# Mutating a minibinder against GvpU

The site on GvpU, a gas vesicle accessory protein from Hyalangium, posed a mixed chemical problem. Nonpolar side chains on a helix lay next to a strand and a polar loop, so a binder had to cover an oily surface without burying polar groups unpaired. The binding effects described here may be plausible, but they and the structures were only computed, never measured.

The target sequence, possibly a single domain, was: MADKAATGQQQSADEIHRLWQRGSTQDRFLQTLSNLLEQMYPNSKLGVPVTLSTGGMLVSGQLISAQWYFEQVGQQLTQAPAPAPAFAKITERFGKAIKSALDASNNGENQNYDPNFVHLMDAKFYTPGQQPIPSQQGGILWRGRISAVDGLTIGGLTSGM

The starting 84-residue minibinder was: MIVLVFLNETPDDTVLLSYRIRADDEPDRDLYRLSLGVRPEGVTEEEIRIFARRFLEIFLEFFGPPDATYRITITYRDNPNRRR

Backbone model:
């Protein structure tokens, strides 16, 4: 009995310590969900509806992998006139860098990839008393630091008008 | 605890994941319900099922009661990939 309790307490204390250090400045649930989407890319391109509180505004959109985000940015840039193709190569490099970081983390037994950014597609910004931005069309691609998110809910906002 | 998961096609090309969480002694009454419509692009039924389970496990890790055990049942209804 004492051995089981002591072993369980030691393992639980180590886990709590790691959680406190990692979660004290960033939403660990959002990091874990973002990591799941990153691990499943490209076999599973999924958007998960979320609403985030950041910078005094609400941002509502579809949470996606960073790799898929940069693929879409690159696609938008290659469809534009000549200066945009150079930017498309830069976004492709970011996608490769993210994949390399993810692969390195997966090969390390003690660490997982810990994203510092959230990536949304179809994102709209909501400010009290105002229409969302963009107001008439689909949302935009957006990325932001997870440490700048003050609140999170699963699900998107609708203007409900 | 019991968790029923339903995967449903919607008219707007999303797959609705519906989670119903129930107590073992009240199998007909939902304690919690969660729904989200994920937007797949080229995703198989198996991959959606994997995501649905992994999302639930993450959700329960952060928001579920400590020390609870779960029996999870996943049921497919009108899955768009099954029509093809």
């Amino acid at each position: 009995m004492a051995d089981k309790a002591a072993t369980g307490q030691q393992q639980s204390a180590d886990e709590i310590h790691r959680l406190w250090q990692r979660g004290s400045t960033q939403d660990r649930f959002l990091q874990t969900l973002s990591n799941l989407l990153e691990q499943m890319y490209p076999n599973s391109k999924l958007g998960v509806p979320v609403t985030l509180s950041t910078g005094g505004m609400l941002v509502s959109g579809q949470l996606i992998s960073a790799q898929w985000y940069f693929e879409q940015v690159g696609q938008q840039l290659t469809q534009a006139p000549a200066p945009a193709p150079a930017f498309a190569k830069i976004t492709e490099r970011f996608g490769k860098a993210i994949k390399s970081a993810l692969d390195a983390s997966n090969n390390g037994e003690n660490q997982n990839y810990d994203p510092n950014f959230v990536h949304l597609m179809d994102a709209k910004f909501y400010t009290p008393g105002q229409q969302p931005i963009p107001s008439q069309q689909g949302g935009i691609l957006w990325r932001g630091r997870i440490s700048a998110v003050d609140g999170l809910t699963i699900g998107g906002l609708t203007s409900g008008m | 605890m019991i968790v029923l998961v339903f995967l449903n096609e919607t008219p707007d090309d999303t797959v609705l994941l519906s989670y119903r969480i129930r107590a073992d002694d009240e199998p007909d009454r939902d304690l919690y319900r969660l729904s989200l419509g994920v937007r797949p692009e080229g995703v198989t039924e198996e991959e959606i099922r994997i995501f649905a389970r992994r999302f639930l496990e993450i959700f329960l890790e952060f928001f579920g009661p400590p020390d609870a055990t779960y029996r999870i049942t996943i049921t497919y209804r009108d899955n768009p990939n099954r029509r093809r």

Each step mutated the working design, meaning the best one found up to that point.

## 1. Positions 51, 54 and 63

F to V at position 51, R to N at position 54 and F to V at position 63 together ranked far worse. In the binder's helix, F51 had nestled among target L36, L37, M40, L46 and V48, while R54 lay against target L36 and F63 against target F29. The variant could not be placed reliably. Lost nonpolar bulk was a likely cause, though no single mutation could be blamed.

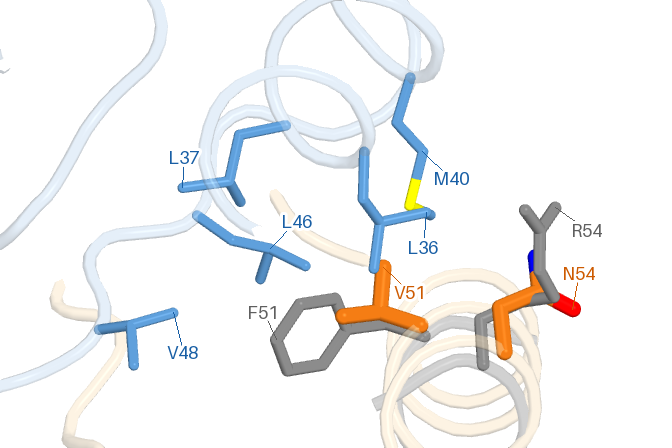
F to V at position 51 and R to N at position 54 are overlaid on the earlier pose, with old side chains gray, new ones orange and target L36, L37, M40, L46 and V48 blue. Only one of the repeated predictions is pictured each time, with dashes for its possible hydrogen bonds; some don't hold up in repeat predictions, and the text doesn't count them.

## 2. Position 51

With F to Y at position 51, the binder was predicted to bind far more weakly. Only a hydroxyl was added, yet no dependable binding arrangement emerged. The target leucines, methionine and valine around the original ring probably offered that polar group no partner.

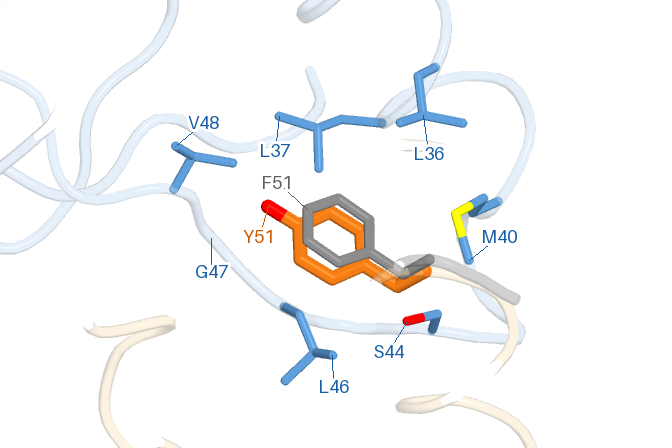
F to Y at position 51 is shown among target L36, L37, M40, L46 and V48.

## 3. Position 62

F to V at position 62 was far inferior by the score. This helix residue had covered target R28, F29 and T32, and with valine the model found no convincing pose. Valine's shorter reach and poor fit to helical backbones may both have mattered.

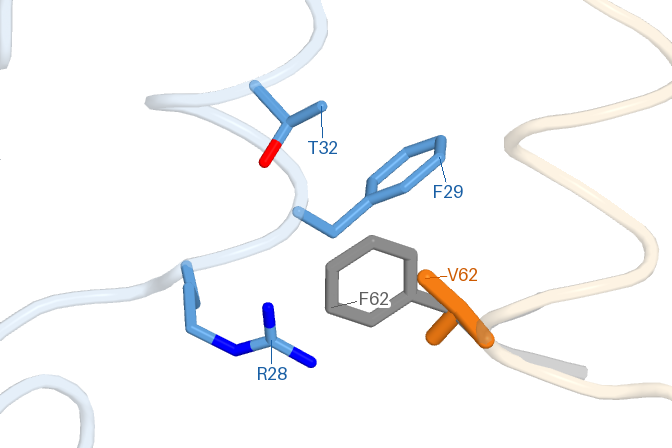
F to V at position 62 is overlaid on the earlier pose beside target R28, F29 and T32.

## 4. Positions 47, 63 and 78

E to Q at position 47, F to Y at position 63 and D to P at position 78 ranked better, and all three entered the working design. In the binder's helix, E47 had only grazed target M40, N43 and S44, whereas Q47 rested against N43 and hydrogen-bonded to its backbone. Binder Y63 kept the contact with target F29, and loop position 78 made no lasting contact in either form. An amide can donate a hydrogen bond where a carboxylate cannot, which might explain the gain, but that mutation was not tested alone.

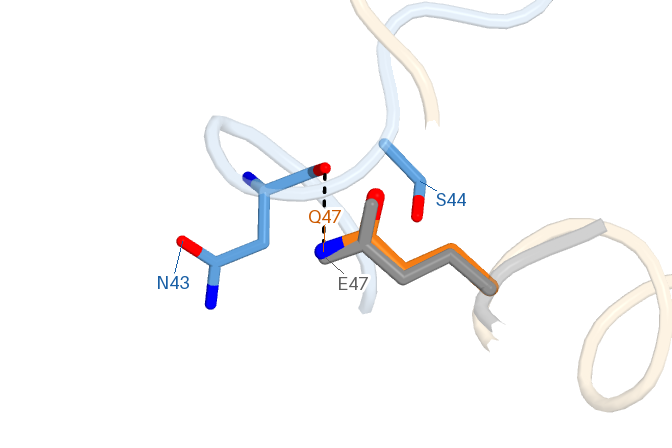
E to Q at position 47 is shown with target N43 and S44.

## 5. Position 34

L to H at position 34 was predicted to bind more tightly and was carried forward. The leucine, on the binder's third strand, had made no sustained contact with the target. Histidine formed a hydrogen bond to the backbone of target I154, suggesting that a polar ring suited this spot better than a hydrocarbon chain.

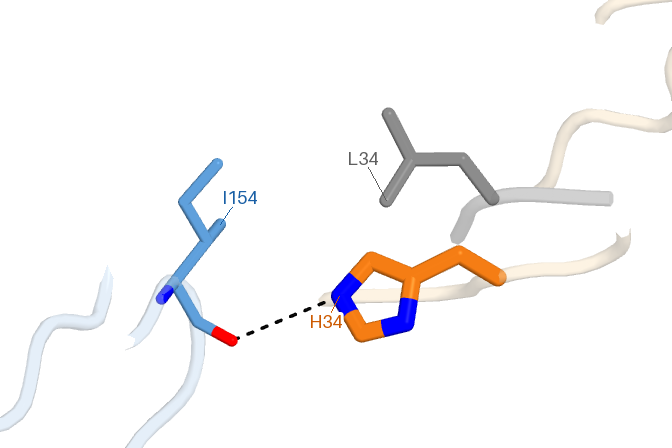
L to H at position 34 is shown with target I154.

## 6. Position 55

F to Y at position 55 left the ranking about level and was not adopted. Both rings reached from the binder's helix to target L33, so a hydroxyl appeared tolerable here. The bond from binder H34 to target I154 disappeared without an evident penalty, a reason for caution in crediting it with the previous gain.

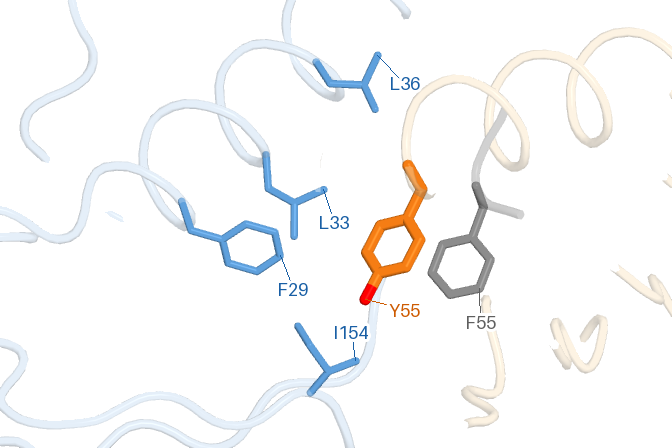
F to Y at position 55 is shown near target F29, L33, L36 and I154.

## 7. Positions 38, 39 and 59

V to D at position 38, R to Y at position 39 and F to A at position 59 made the design far less likely to bind, by the model. Binder R39, on the third strand, had paired its backbone with target G47, touched Q62 and formed a salt bridge with D122. Binder V38 had only brushed target L46, G47 and P49, as F59 had target F29. No reliable pose remained. Losing the salt bridge and placing a charge near nonpolar residues could each have contributed.

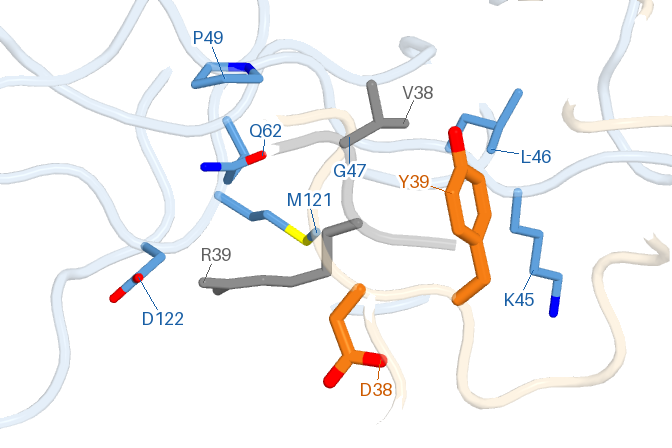
R to Y at position 39 and V to D at position 38 are overlaid on the earlier pose near target L46, G47, P49, Q62 and D122.

## 8. Positions 38, 41 and 43

The combination of V to N at position 38, E to D at position 41 and V to D at position 43 ranked far worse. In the binder's loop, E41 had paired its backbone with target K45 and leaned on W68, but D41 held no stable contact. Binder V43 had lain against target S44, K45 and L46, whereas D43 hydrogen-bonded to target Y41. Binder N38 just skimmed target L46.

The binder shifted, gaining helix contacts with target M40 and Y41 but losing strand contacts with target G47, P49 and I154. The new interactions apparently did not repay the displacement of the strand.

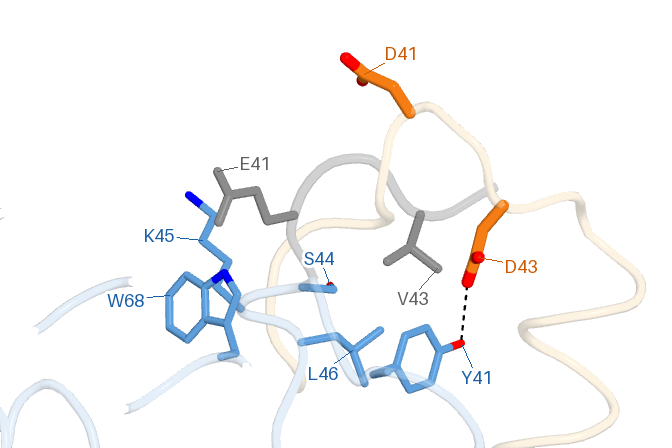
V to D at position 43 and E to D at position 41 are shown with target Y41, S44, K45, L46 and W68.

## 9. Position 51

F to M at position 51 proved far inferior by the score. The ring had bridged the target's helix (L36, L37, M40) and strand (L46, V48), and without it the binder had no trustworthy placement. Because methionine is also nonpolar, the pocket seemed to need a flat, rigid shape as well as hydrophobicity.

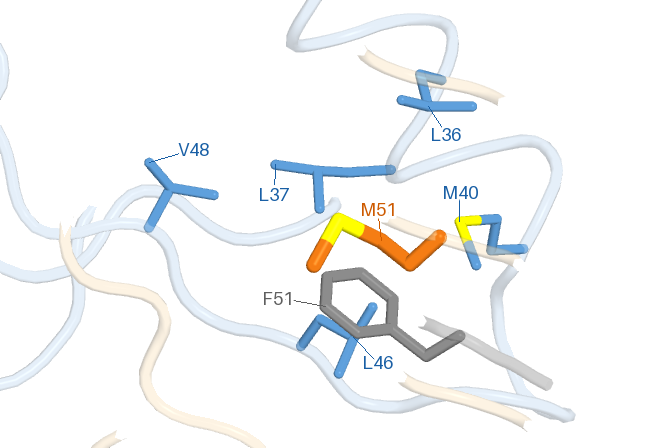
F to M at position 51 is shown among target L36, L37, M40, L46 and V48.

## 10. Position 58

Much weaker binding was predicted for I to H at position 58. From the binder's helix, isoleucine had touched target F29, T32 and L36. Histidine kept T32 and L36 but lost F29, and its polar ring was probably a poor match for this mostly nonpolar surface.

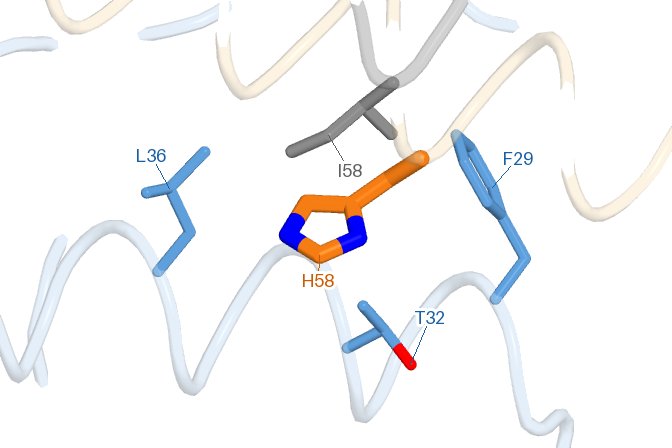
I to H at position 58 is shown against target F29, T32 and L36.

## 11. Position 62

F to A at position 62 ranked worse. Alanine still touched target F29 but no longer reached R28 or T32, while binder Q47 gained a contact with target S44. The penalty was milder than with valine, perhaps because alanine suits a helix better, although the working design had also changed since then.

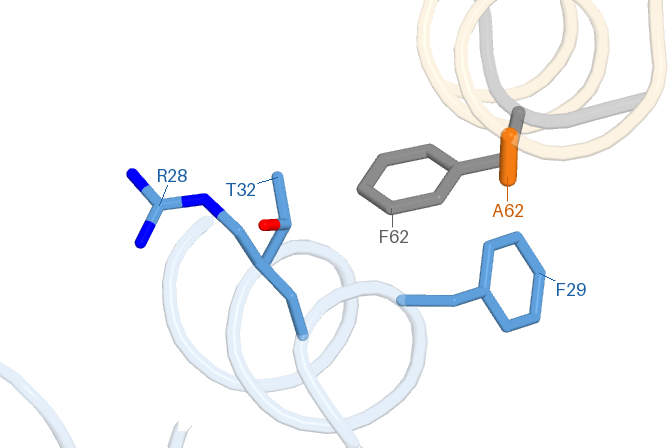
F to A at position 62 is shown with target R28, F29 and T32.

## 12. Position 39

On its own, R to Y at position 39 left the design less likely to bind, by the model. Tyrosine lay against target G47, but the backbone bond to G47, the contact with Q62 and the salt bridge with D122 were gone. Binder H34 also lost its bond to target I154. A neutral ring cannot replace arginine's charge, and it may also have disturbed the strand pairing.

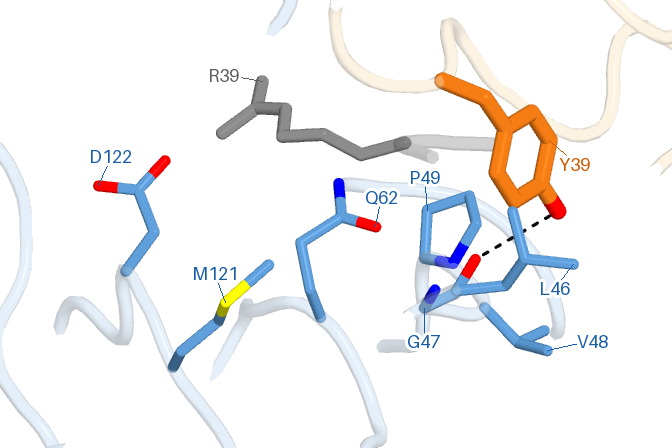
R to Y at position 39 is shown near target G47, Q62, M121 and D122.

## 13. Positions 38, 40 and 63

V to P at position 38, P to A at position 40 and Y to F at position 63 were together far inferior by the score. Binder P38 only grazed target K45 and L46, A40 met K45 more fully than proline had, and F63 stayed on target F29. The binder moved, adding helix contacts with target M40, N43 and V48 while losing its bonds to target G47 and I154 and its packing against P49. Proline lacks a backbone NH and may have distorted the strand at position 38, but its effect was not isolated.

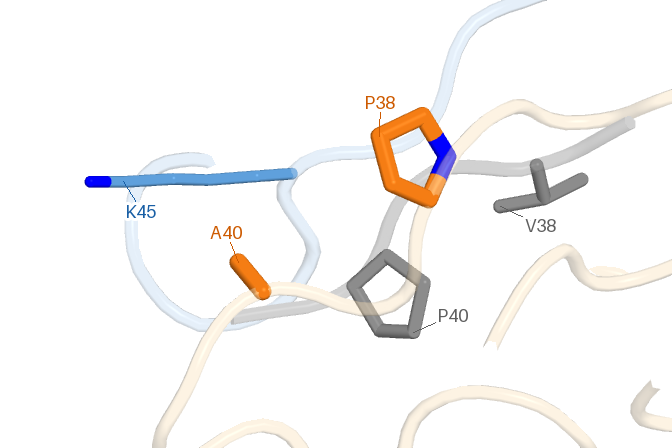
V to P at position 38 and P to A at position 40 are shown beside target K45, with the old binder overlaid on the new pose.

## 14. Position 40

P to T at position 40 was superior by the score and joined the working design. Like proline, threonine made only glancing contact with target K45 and L46, so its own contacts did not explain the gain. Nearby, binder R39, E41 and Q47 gained packing against target G47, K45 and S44, respectively. Threonine favors strands and may have let this segment settle closer.

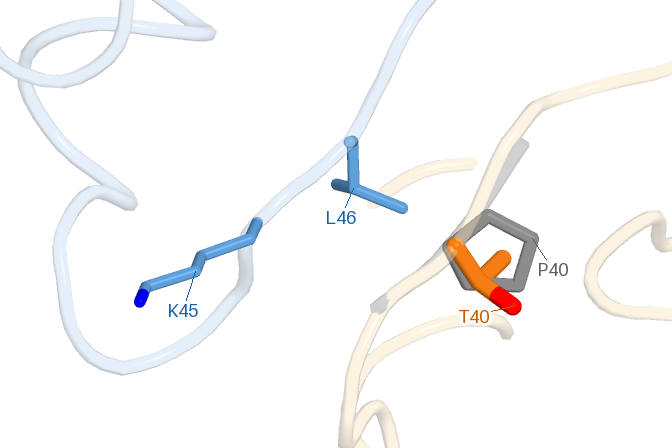
P to T at position 40 is shown with target K45 and L46.

## 15. Position 51

F to Y at position 51, repeated on the updated working design, again ranked far worse. This time a pose was obtained, in which tyrosine kept target L36, M40, L46 and V48 but lost L37. Binder V38 gained packing against target L46, and binder H34 lost its bond to target I154. The pocket seemingly could hold the ring but paid heavily for the hydroxyl.

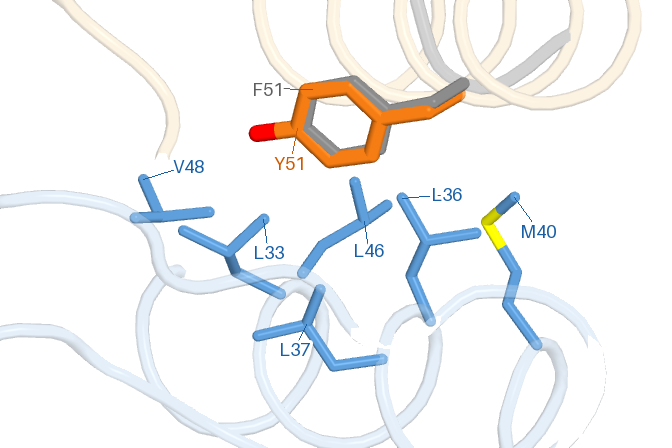
F to Y at position 51 is shown among target L33, L36, L37, M40, L46 and V48, with the old binder overlaid on the new pose.

## 16. Positions 41, 43 and 54

A variant with E to T at position 41, V to A at position 43 and R to F at position 54 was predicted to bind more weakly. Binder T41 kept the backbone bond to target K45 but lost the packing against K45 and W68. Binder A43 retained target S44 but not L46, and F54 touched target L36 as arginine had. New contacts from binder R39, T40 and Q47 did not compensate. The shorter loop side chains were a possible cause, though the three effects could not be separated.

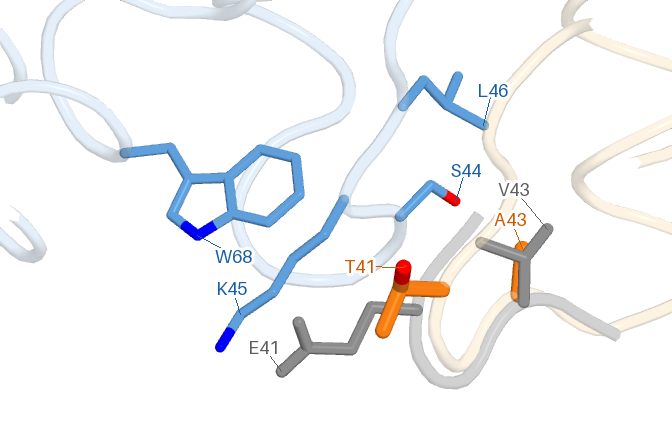
E to T at position 41 and V to A at position 43 are shown with target S44, K45, L46 and W68.

## 17. Position 36

L to I at position 36 was about equal by the score and was not retained. Either side chain extended from the binder's third strand to target P49 and I154, suggesting that this nonpolar patch was insensitive to where the chain branched.

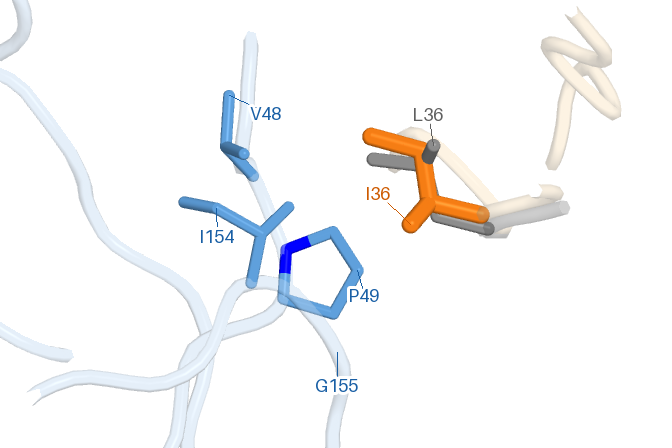
L to I at position 36 is shown with target V48, P49, I154 and G155.

## 18. Position 59

Predicted binding was essentially unchanged by F to M at position 59, and the working design stood. Phenylalanine in the binder's helix had scarcely reached target F29, whereas methionine rested against both F29 and I154. Binder H34 lost its bond to target I154, so gains and losses may have cancelled.

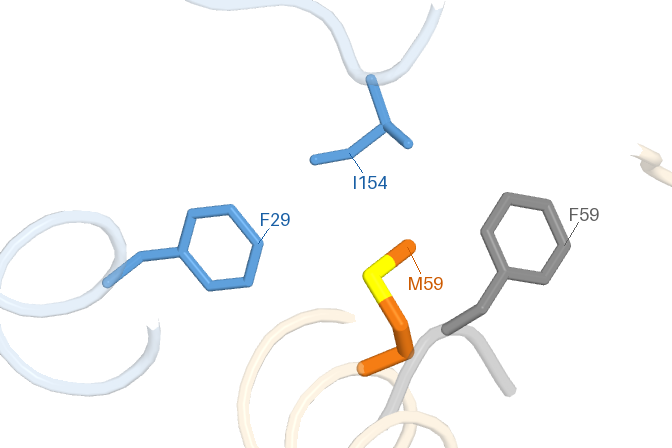
F to M at position 59 is shown with target F29 and I154.

## The final design

The best design came from step 14 and ranked far better than the start. It carried L to H at position 34, P to T at position 40, E to Q at position 47, F to Y at position 63 and D to P at position 78.

Its sequence was: MIVLVFLNETPDDTVLLSYRIRADDEPDRDLYRHSLGVRTEGVTEEQIRIFARRFLEIFLEFYGPPDATYRITITYRPNPNRRR

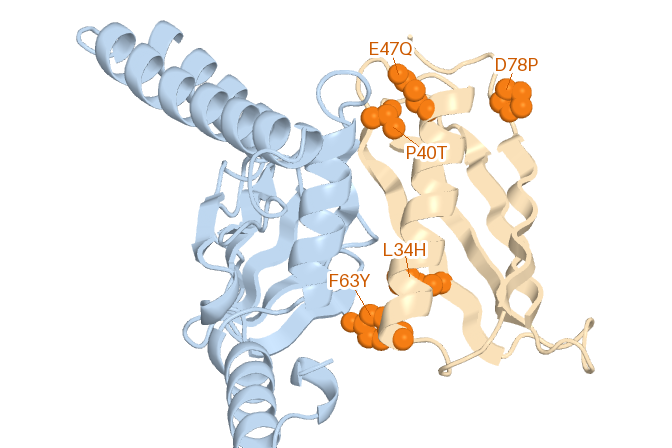
The final complex is shown with the target pale blue, the binder pale orange and the side chains that differ from the start as orange spheres.

## What the predictions favored against GvpU

The predictions favored a binder helix with large nonpolar side chains facing the target. Binder position 51 needed phenylalanine in the pocket formed by target L36, L37, M40, L46 and V48. Isoleucine at binder position 58 and phenylalanine at 62 covered the surface around target F29 and T32. Binder positions 55 and 59 were more forgiving, accepting tyrosine and methionine, respectively.

Alongside the helix, the model favored a strand and loop paired with the target backbone at G47 and K45. The preferred binder residues were arginine at 39 opposite target D122, threonine over proline at 40, and leucine or isoleucine at 36. Histidine at 34 offered a hydrogen bond to the target backbone. Support for binder V38, E41, V43 and Q47 came only from combined mutations.

The predictions argued against tyrosine or methionine at binder position 51, histidine at 58, small side chains at 62 and tyrosine at 39. Less certainly, they also disfavored polar residues or proline at position 38 and shorter or more polar loop side chains at 41 and 43.